User: The target is UPF0235 protein A3E88_03555 from Legionellales bacterium RIFCSPHIGHO2_12_FULL_35_11.

Target sequence: MKSDLQLKIYLQPGAKKSEIVGKHGECVKIKVQSQPVDGKANEALINFLSEKFSIAKSSISITAGLKSRFKTICIKNCDEQCGIQIQKILNGEL

Starting nanobody, numbered sequentially: EVQLAESGGGLVEPGGSLRLSCAASGRIFSILAMGWGRQAPGKQRELVATIFDDGDTYYVDSVKGRFTISRDNAKNTVYLQMNSLKPEDTAVYYCNADLLDSGGRFVESWGQGTQVTVSS

The predicted pose of the binder on its target:
């Protein structure tokens, strides 16, 4: 069964390298290598998550926080195995 | 709840200096970033400087080399040292913070603002 997965992210742009920093409360802190301009930072986040999770960019959308460092990400068509793998990656287990 | 208290604004001649400070208090578990925005009359608020919990800083291009942001972690206080002030820096300066409250909730907070006026 496929469903949408929601992730809460705290995004820090302007980093030297994109990386998952770790869990901060209900969010995962992620640094991205981008200029701290909303469109560029958002694009860098989607690109990074696409590569890191091995999923299509079209499956990833920012559903809240387009102009905020606190963002909600929706990943479409994410079955249980997809969700387990993403959670392992966010925890640094892969 | 979280409160931000700014101070240090005022009137200064071109080329002068001011130091702004902002203390965060309340139900805070951790602070992810603190910084400053400014809004001049008739303009939109712009982000001026930010310091993140890992020490990384951001400055808008117009203040680079003139403004320095710093933080006292023990006091949950951020400072903005503003040197070589220009009339174009005239604005209300707002402290802001991205933080995690004691209940684990994310909060974006803004202060009331402090006026900075650069005029001869």
């Amino acid at each position: 069964m496929k469903s949408d997965l929601q992730l809460k992210i705290y995004l820090q742009p302007g980093a030297k390298k994109s990386e998952i920093v770790g869990k901060h409360g209900e969010c995962v802190k992620i640094k991205v290598q981008s200029q701290p301009v909303d469109g560029k930072a958002n694009e860098a986040l989607i690109n990074f998550l696409s590569e890191k999770f091995s999923i299509a960019k079209s499956s990833i959308s920012i559903t809240a926080g387009l102009k905020s460092r606190f963002k909600t990400i929706c990943i479409k068509n994410c079955d249980e195995q997809c969700g387990i793998q993403i959670q392992k990656i966010l925890n640094g287990e892969l | 709840e979280v409160q931000l208290a700014e101070s240090g604004g005022g009137l200064v001649e071109p080329g002068g200096s001011l130091r702004l400070s902002c203390a965060a208090s309340g139900r805070i578990f951790s602070i992810l970033a603190m910084g400053w925005g400014r809004q001049a009359p008739g303009k939109q608020r712009e982000l001026v400087a930010t310091i993140f919990d890992d020490g990384d800083t951001y400055y808008v291009d117009s203040v680079k080399g003139r403004f320095t942001i710093s933080r006292d972690n023990a006091k949950n206080t951020v400072y903005l040292q503003m040197n070589s002030l220009k009339p174009e820096d005239t604005a209300v300066y707002y402290c802001n913070a991205d933080l995690l409250d004691s209940g684990g909730r994310f909060v974006e907070s803004w202060g009331q603002g402090t006026q900075v006026t650069v005029s001869s």

Model: Every structure and outcome here is a computer prediction, not a laboratory measurement.

User: After changing alanine 33 to isoleucine and leucine 100 to isoleucine, does the binder bind more or less avidly?

Model: Much less avidly, by prediction. In the starting design, Ala33 in CDR1 grazes the target's Tyr10 and Arg69, and Leu100 in CDR3 rests against its Gly25. The variant has no reliable placement on the target. Isoleucine may crowd position 33, but either replacement could be responsible.

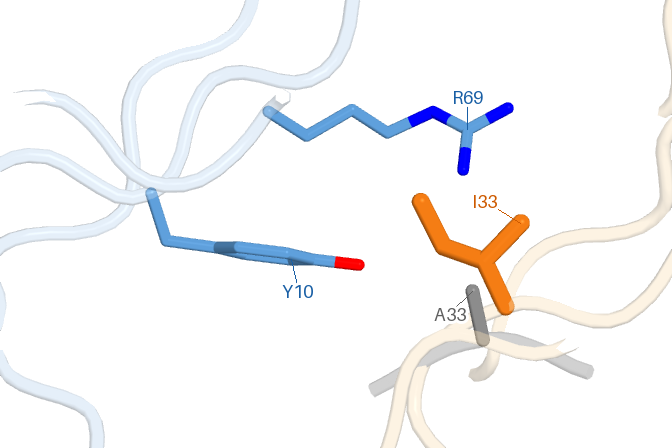
Alanine 33 to isoleucine near target Tyr10 and Arg69, with the old side chain gray, the new one orange and target residues blue. These views use one predicted model apiece and draw its polar contacts as dashes; only those that persist from model to model count as bonds in the text.

User: Weaker or stronger: the binder with aspartate 54 to tyrosine and tyrosine 58 to serine?

Model: Far weaker in the prediction, with no dependable bound position. Asp54 in CDR2 normally hydrogen-bonds to the target's Gln12 and forms a salt bridge with its Lys31, while Tyr58 leans on its Pro36. The pair removes both a negative charge and a broad contact surface, and either loss could matter.

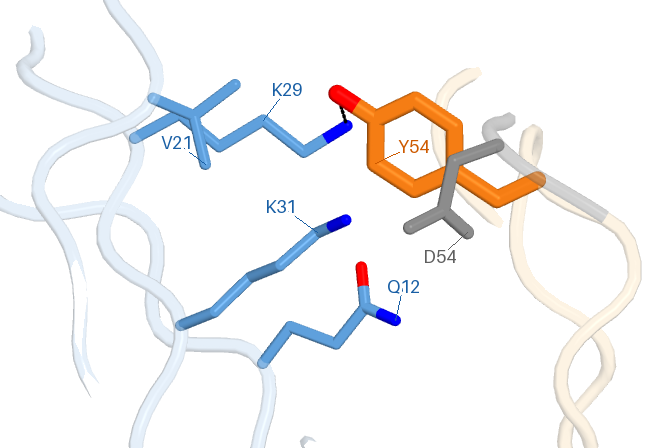
Aspartate 54 to tyrosine, with target Gln12, Lys29 and Lys31.

User: How does binding shift, if at all, with leucine 32 to tyrosine?

Model: It isn't predicted to shift. Like leucine, tyrosine at this CDR1 position lies against the target's Tyr10, His24 and Phe70, so that aromatic patch seems to accept either. The binder's Phe52 and Phe106 pick up contacts with target Tyr10 and Lys8, respectively, without evident benefit. The starting design remains the current lead.

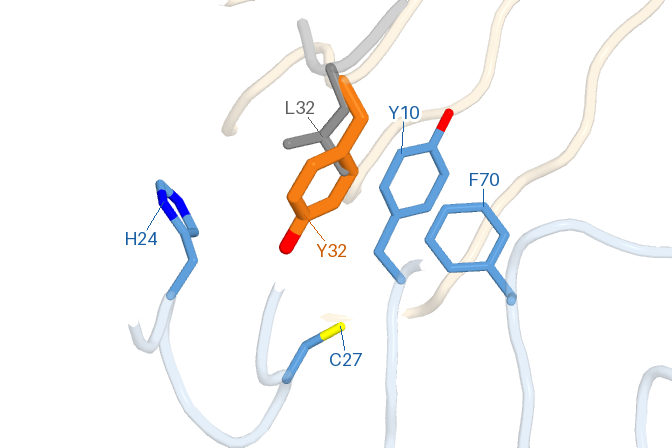
Leucine 32 to tyrosine, with target Tyr10, His24 and Phe70.

User: Which direction does binding move with glutamate 108 to phenylalanine?

Model: Nowhere; predicted binding stays about flat. Glu108 in CDR3 touches the target's Phe70, whereas phenylalanine finds no lasting partner. Binder Phe52 again reaches target Tyr10. The glutamate's contact appears dispensable, though the current lead keeps it.

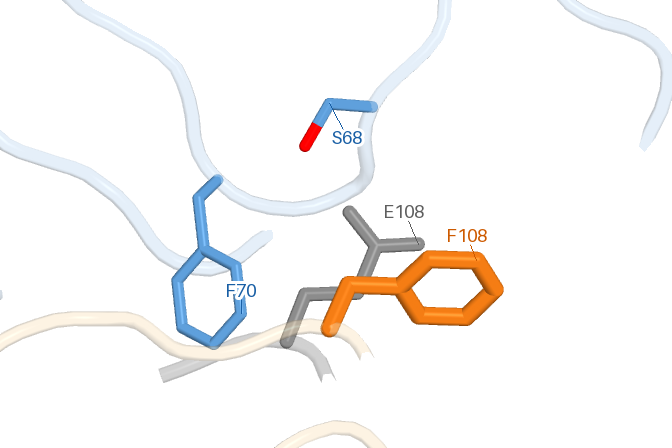
Glutamate 108 to phenylalanine, with target Ser68 and Phe70.

User: After aspartate 54 to threonine and phenylalanine 106 to tryptophan, is binding more or less avid?

Model: Much less avid, the prediction suggests. Thr54 preserves the hydrogen bond to the target's Gln12 but, being neutral, loses the salt bridge to Lys31. Trp106 in CDR3 keeps phenylalanine's contacts with target Glu26, Cys27 and Phe70 and adds Lys8. The missing charge is a plausible cause, although the larger ring may contribute.

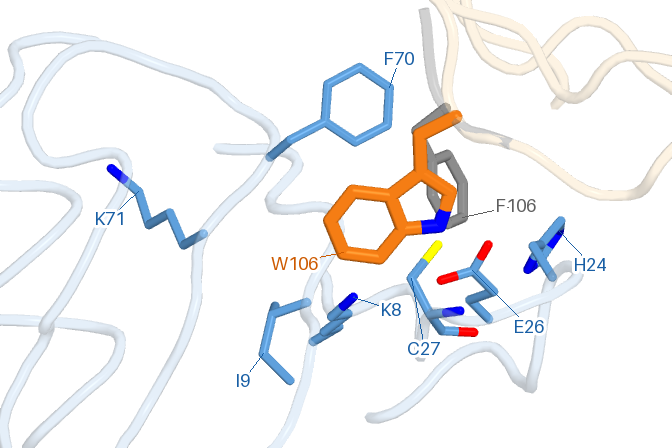
Phenylalanine 106 to tryptophan, with target Lys8, Glu26, Cys27 and Phe70.

User: Weaker or stronger with phenylalanine 29 to serine and phenylalanine 106 to arginine?

Model: Stronger, as modelled, and both replacements enter the current lead. Binder position 29 in CDR1 makes no steady contact before or after. Arg106 still lies along the target's Glu26, Cys27 and Phe70, and adds a salt bridge and a backbone hydrogen bond with Glu26. Those may outweigh its closeness to the target's positive Lys8, but an indirect effect of Ser29 cannot be excluded.

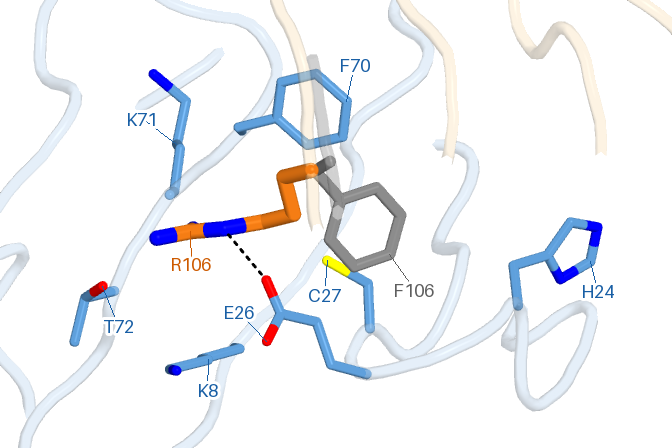
Phenylalanine 106 to arginine, with target Lys8, Glu26, Cys27 and Phe70.

User: Does binding shift with leucine 32 to glutamine and tyrosine 58 to tryptophan?

Model: It shifts sharply downward in the prediction. Gln32 keeps the target's Tyr10 and Phe70 but loses His24, while Trp58 still meets its Pro36. Binder Asp54 loses its hydrogen bond to target Gln12, although Arg106 gains one to the target's Lys71 backbone. A polar amide may suit the aromatic patch poorly, or tryptophan may displace CDR2.

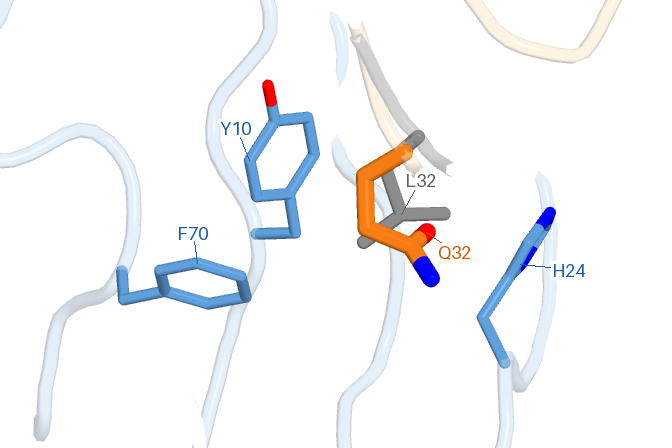
Leucine 32 to glutamine, with target Tyr10, His24 and Phe70.

User: Which way does binding move with phenylalanine 52 to tryptophan?

Model: Neither way; it is expected to stay about level. Phe52 in CDR2 lies against the target's Gln12 and Arg69. Tryptophan retains these and also touches and hydrogen-bonds to Tyr10. There seems to be room for a larger ring but no reward for it, so Phe52 stays.

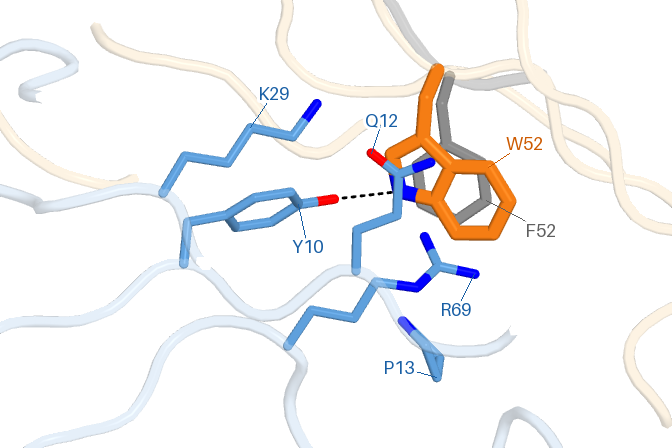
Phenylalanine 52 to tryptophan, with target Tyr10, Gln12 and Arg69.

User: After phenylalanine 52 to glycine and aspartate 56 to asparagine, does it bind more or less avidly?

Model: Far less avidly, by prediction, and its position on the target becomes uncertain. Glycine removes the ring that covers the target's Gln12 and Arg69. Asparagine neutralizes Asp56, which hydrogen-bonds to that same Gln12 near the target's positive Lys31. Either could undermine CDR2's hold.

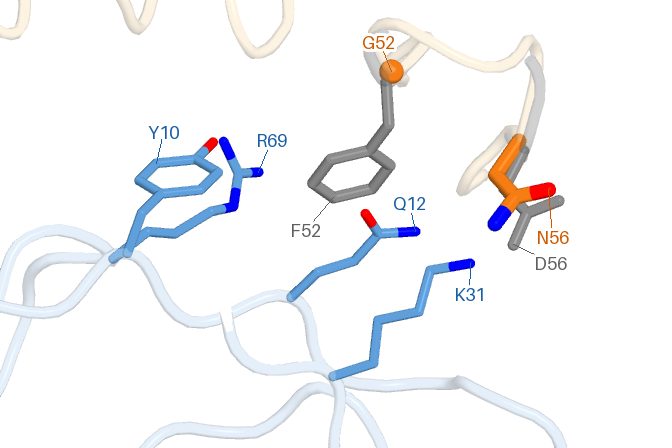
Phenylalanine 52 to glycine and aspartate 56 to asparagine, overlaid on the earlier design's pose beside target Tyr10, Gln12, Lys31 and Arg69.

User: Weaker or stronger with alanine 33 to glutamate?

Model: Much weaker, as computed, with no trustworthy bound arrangement. Ala33 only brushes the target's Tyr10 and Arg69. An acid might seem a natural partner for that arginine, but the binder's Asp98 already pairs with it. Glutamate is probably too large here, which would also fit the first round's isoleucine, or it may bring unwelcome charge.

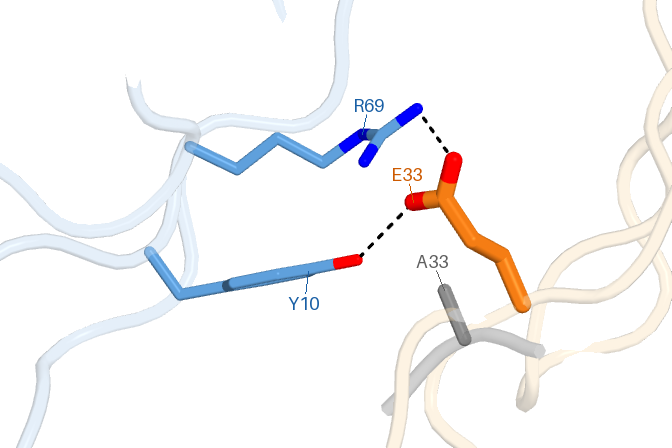
Alanine 33 to glutamate, with target Tyr10 and Arg69.

User: How does binding shift, if at all, with leucine 32 to isoleucine and phenylalanine 52 to histidine?

Model: It is predicted to shift far downward. Ile32 keeps leucine's partners, the target's Tyr10, His24 and Phe70. His52 touches target Tyr10 and Gln12 but no longer Arg69. Binder Thr50 and Asp54 lose their hydrogen bonds to Arg69 and Gln12, respectively, though Asn96 gains one to Arg69. This suggests that the smaller, more polar ring unsettles CDR2, without clearing isoleucine of a role.

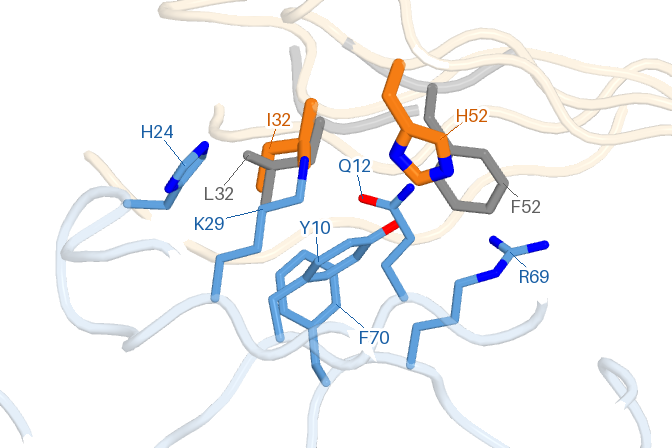
Leucine 32 to isoleucine and phenylalanine 52 to histidine, with target Tyr10, Gln12, His24, Arg69 and Phe70.

User: Which direction does binding move with aspartate 54 to tryptophan?

Model: Steeply downward in the prediction, leaving no convincing placement. A bulky neutral ring replaces the small acid that engages the target's Gln12 and Lys31. This round isolates position 54, and together with the tyrosine and threonine variants it suggests that the negative charge matters.

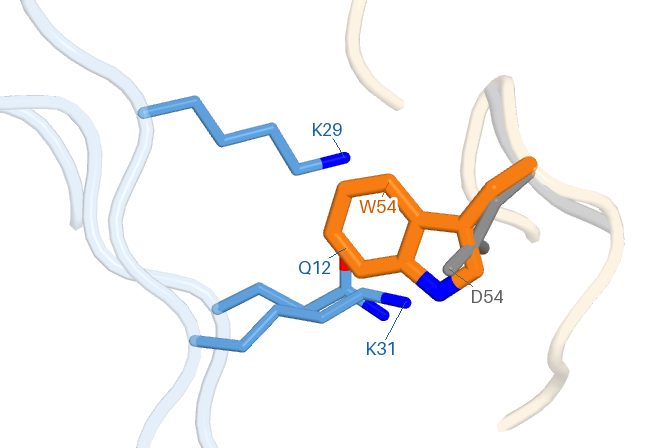
Aspartate 54 to tryptophan, overlaid on the earlier design's pose beside target Gln12, Lys29 and Lys31.

User: After leucine 32 to valine and arginine 105 to alanine, is binding more or less avid?

Model: Much less avid, as modelled. The shorter Val32 reaches only the target's Tyr10, giving up His24 and Phe70. Ala105 in CDR3 loses arginine's faint contact with target Glu26. Poorer coverage of the aromatic patch looks the likelier cause, but the replacements are not separated.

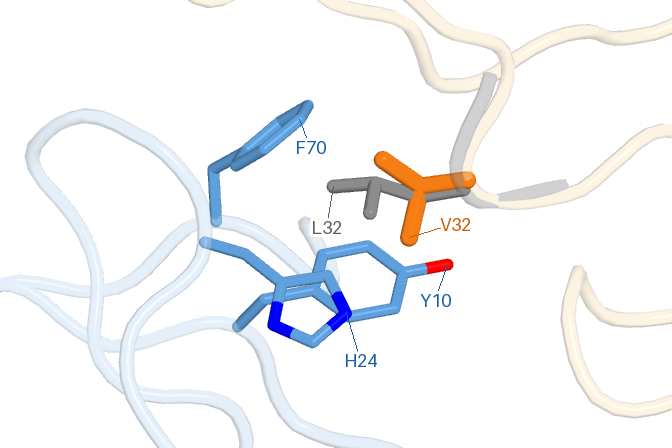
Leucine 32 to valine, with target Tyr10, His24 and Phe70.

User: Weaker or stronger with arginine 106 to proline?

Model: Stronger, by prediction, so Pro106 joins the current lead. Proline keeps contact with the target's Cys27 and Phe70 and gives up arginine's bonds to Glu26, which the binder's Arg105 now rests against. The like-charge encounter with target Lys8 disappears, and proline may also stiffen CDR3 in a useful shape. The salt bridge from position 106 appears unnecessary.

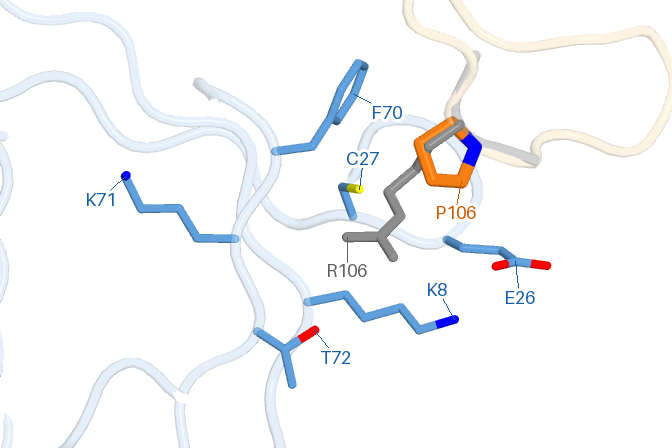
Arginine 106 to proline, with target Lys8, Glu26, Cys27 and Phe70.

User: Is there any shift in binding with alanine 33 to serine?

Model: No real shift is predicted. Serine turns alanine's light touch into hydrogen bonds with the target's Tyr10 and Arg69. A small side chain seems to fit, but the new bonds may only repay the cost of taking a hydroxyl out of water. Ala33 stays.

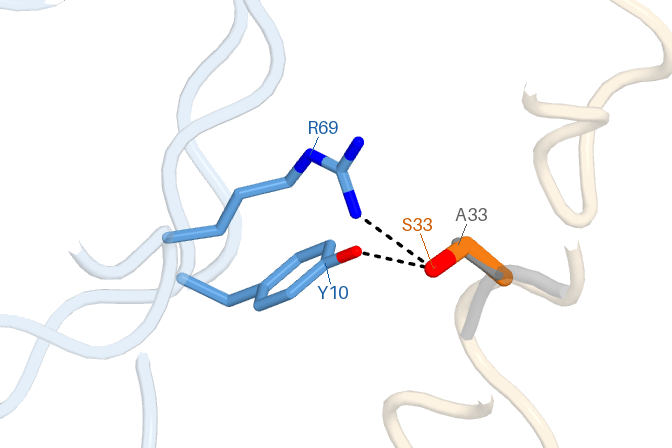
Alanine 33 to serine, with target Tyr10 and Arg69.

User: Which way does binding move with proline 106 to tyrosine?

Model: Far downward, as computed. Tyrosine keeps the target's Cys27 and Phe70, adds Gly25 and Glu26, and hydrogen-bonds to the backbone of His24, Glu26 and Cys27. However, binder Gly104 loses its backbone hydrogen bond with target Glu26, Leu100 leaves target His24, and Asp54 loses its bond to target Gln12. The ring seems to gain its contacts by disturbing the wider fit.

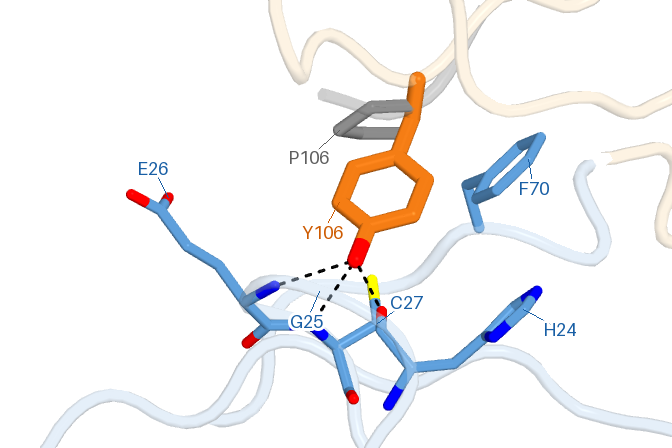
Proline 106 to tyrosine, with target His24, Gly25, Glu26, Cys27 and Phe70.

User: After serine 30 to tyrosine and tyrosine 58 to isoleucine, does it bind more or less avidly?

Model: More avidly, the prediction indicates, and the current lead takes both replacements. Ser30 in CDR1 has no steady partner, whereas tyrosine reaches the target's His24. Ile58 preserves the nonpolar contact with its Pro36. Binder Thr50 also settles against target Arg69, and Phe52 against Tyr10. The gain could come from wider coverage of His24, a closer CDR2 fit, or both.

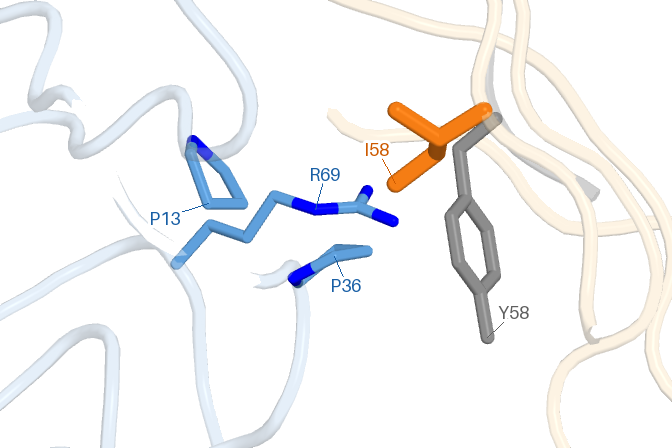
Tyrosine 58 to isoleucine, with target Pro13, Pro36 and Arg69.

User: Weaker or stronger with leucine 99 to asparagine?

Model: Neither, by prediction. Both side chains at this CDR3 position only skim the target's Phe70, which may explain why polarity matters little. Binder Pro106 loses touch with target Cys27 at no apparent cost. The current lead keeps Leu99.

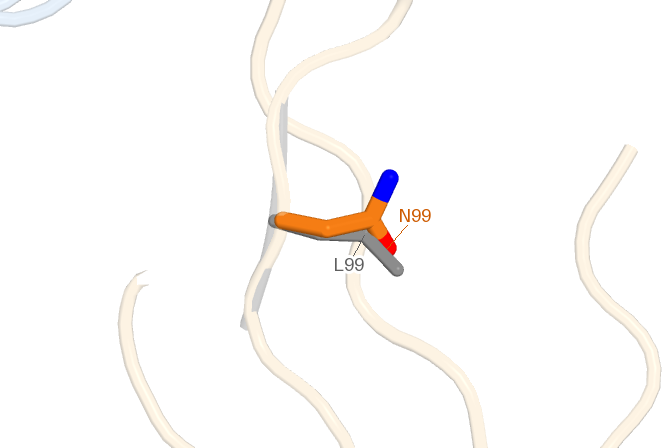
Leucine 99 to asparagine, with no target residue close enough to be drawn.

User: How does binding shift, if at all, with aspartate 53 to threonine and aspartate 54 to isoleucine?

Model: It shifts strongly downward in the prediction, and no reliable bound position remains. Binder Asp53 forms a salt bridge with the target's Lys29, while Asp54 engages its Lys31 and Gln12. Neutral replacements cannot supply those charge pairs. This fits the other position 54 variants, but leaves Asp53's own contribution unknown.

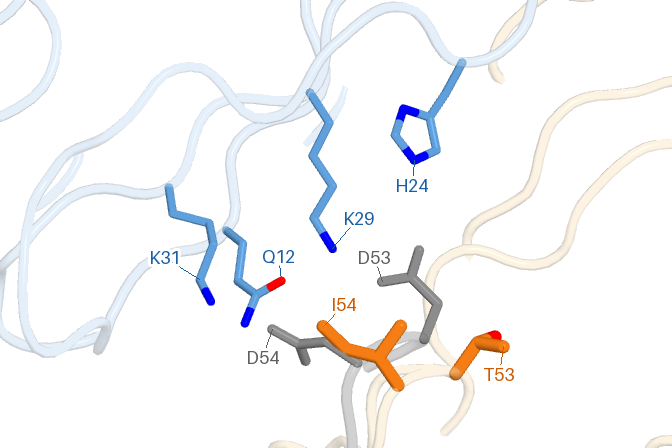
Aspartate 53 to threonine and aspartate 54 to isoleucine, overlaid on the earlier design's pose beside target Gln12, His24, Lys29 and Lys31.

User: Which design comes out best overall?

Model: The one carrying phenylalanine 29 to serine, serine 30 to tyrosine, tyrosine 58 to isoleucine and phenylalanine 106 to proline, the last reached by way of arginine. It is predicted to bind far better than the starting design, with a confidently modelled interface.

Final sequence: EVQLAESGGGLVEPGGSLRLSCAASGRISYILAMGWGRQAPGKQRELVATIFDDGDTIYVDSVKGRFTISRDNAKNTVYLQMNSLKPEDTAVYYCNADLLDSGGRPVESWGQGTQVTVSS

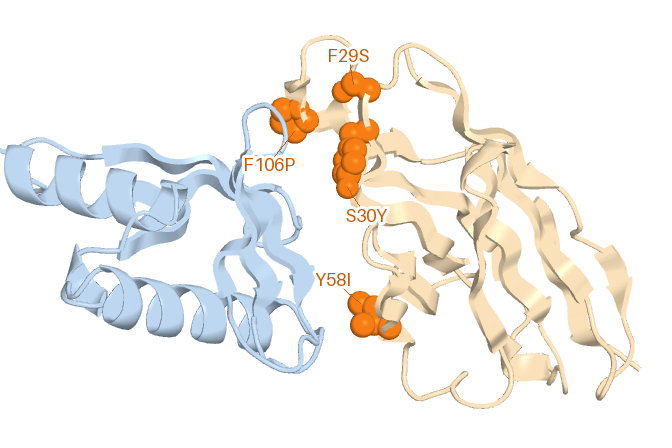
The final complex, with the target pale blue, the binder pale orange and side chains that differ from the start as orange spheres.

User: What does this target want from a binder?

Model: The predictions favor an acidic CDR2, with Asp53 facing the target's Lys29, and Asp54 and Asp56 facing its Lys31 and Gln12. Every variant lacking Asp54 fares much worse, though only one changes it alone. Nearby, binder position 52 suits a large aromatic ring over target Tyr10, Gln12 and Arg69, and isoleucine at 58 is enough to meet target Pro36. Binder Thr50 and Asp98 also hold Arg69, with Asp98 bonding to Tyr10 as well, but neither is varied.

At the target's Tyr10, His24 and Phe70, the predictions favor leucine or tyrosine at binder position 32 and a small residue at 33. Tyr30 and Leu100 add coverage of His24 in the best design. In CDR3, proline is the preferred residue among those tried at 106, against target Cys27 and Phe70, with Gly104 and Arg105 meeting target Glu26. Binder positions 99 and 108 each tolerate the replacement tried.

The predictions argue against removing CDR2's acids, enlarging position 33 beyond serine, or putting tyrosine at 106. Smaller or more polar nonaromatic residues at 32, and shrinking the ring at 52, also look risky, though that evidence comes from paired replacements. Extra contacts alone are a poor guide, especially when they displace existing ones.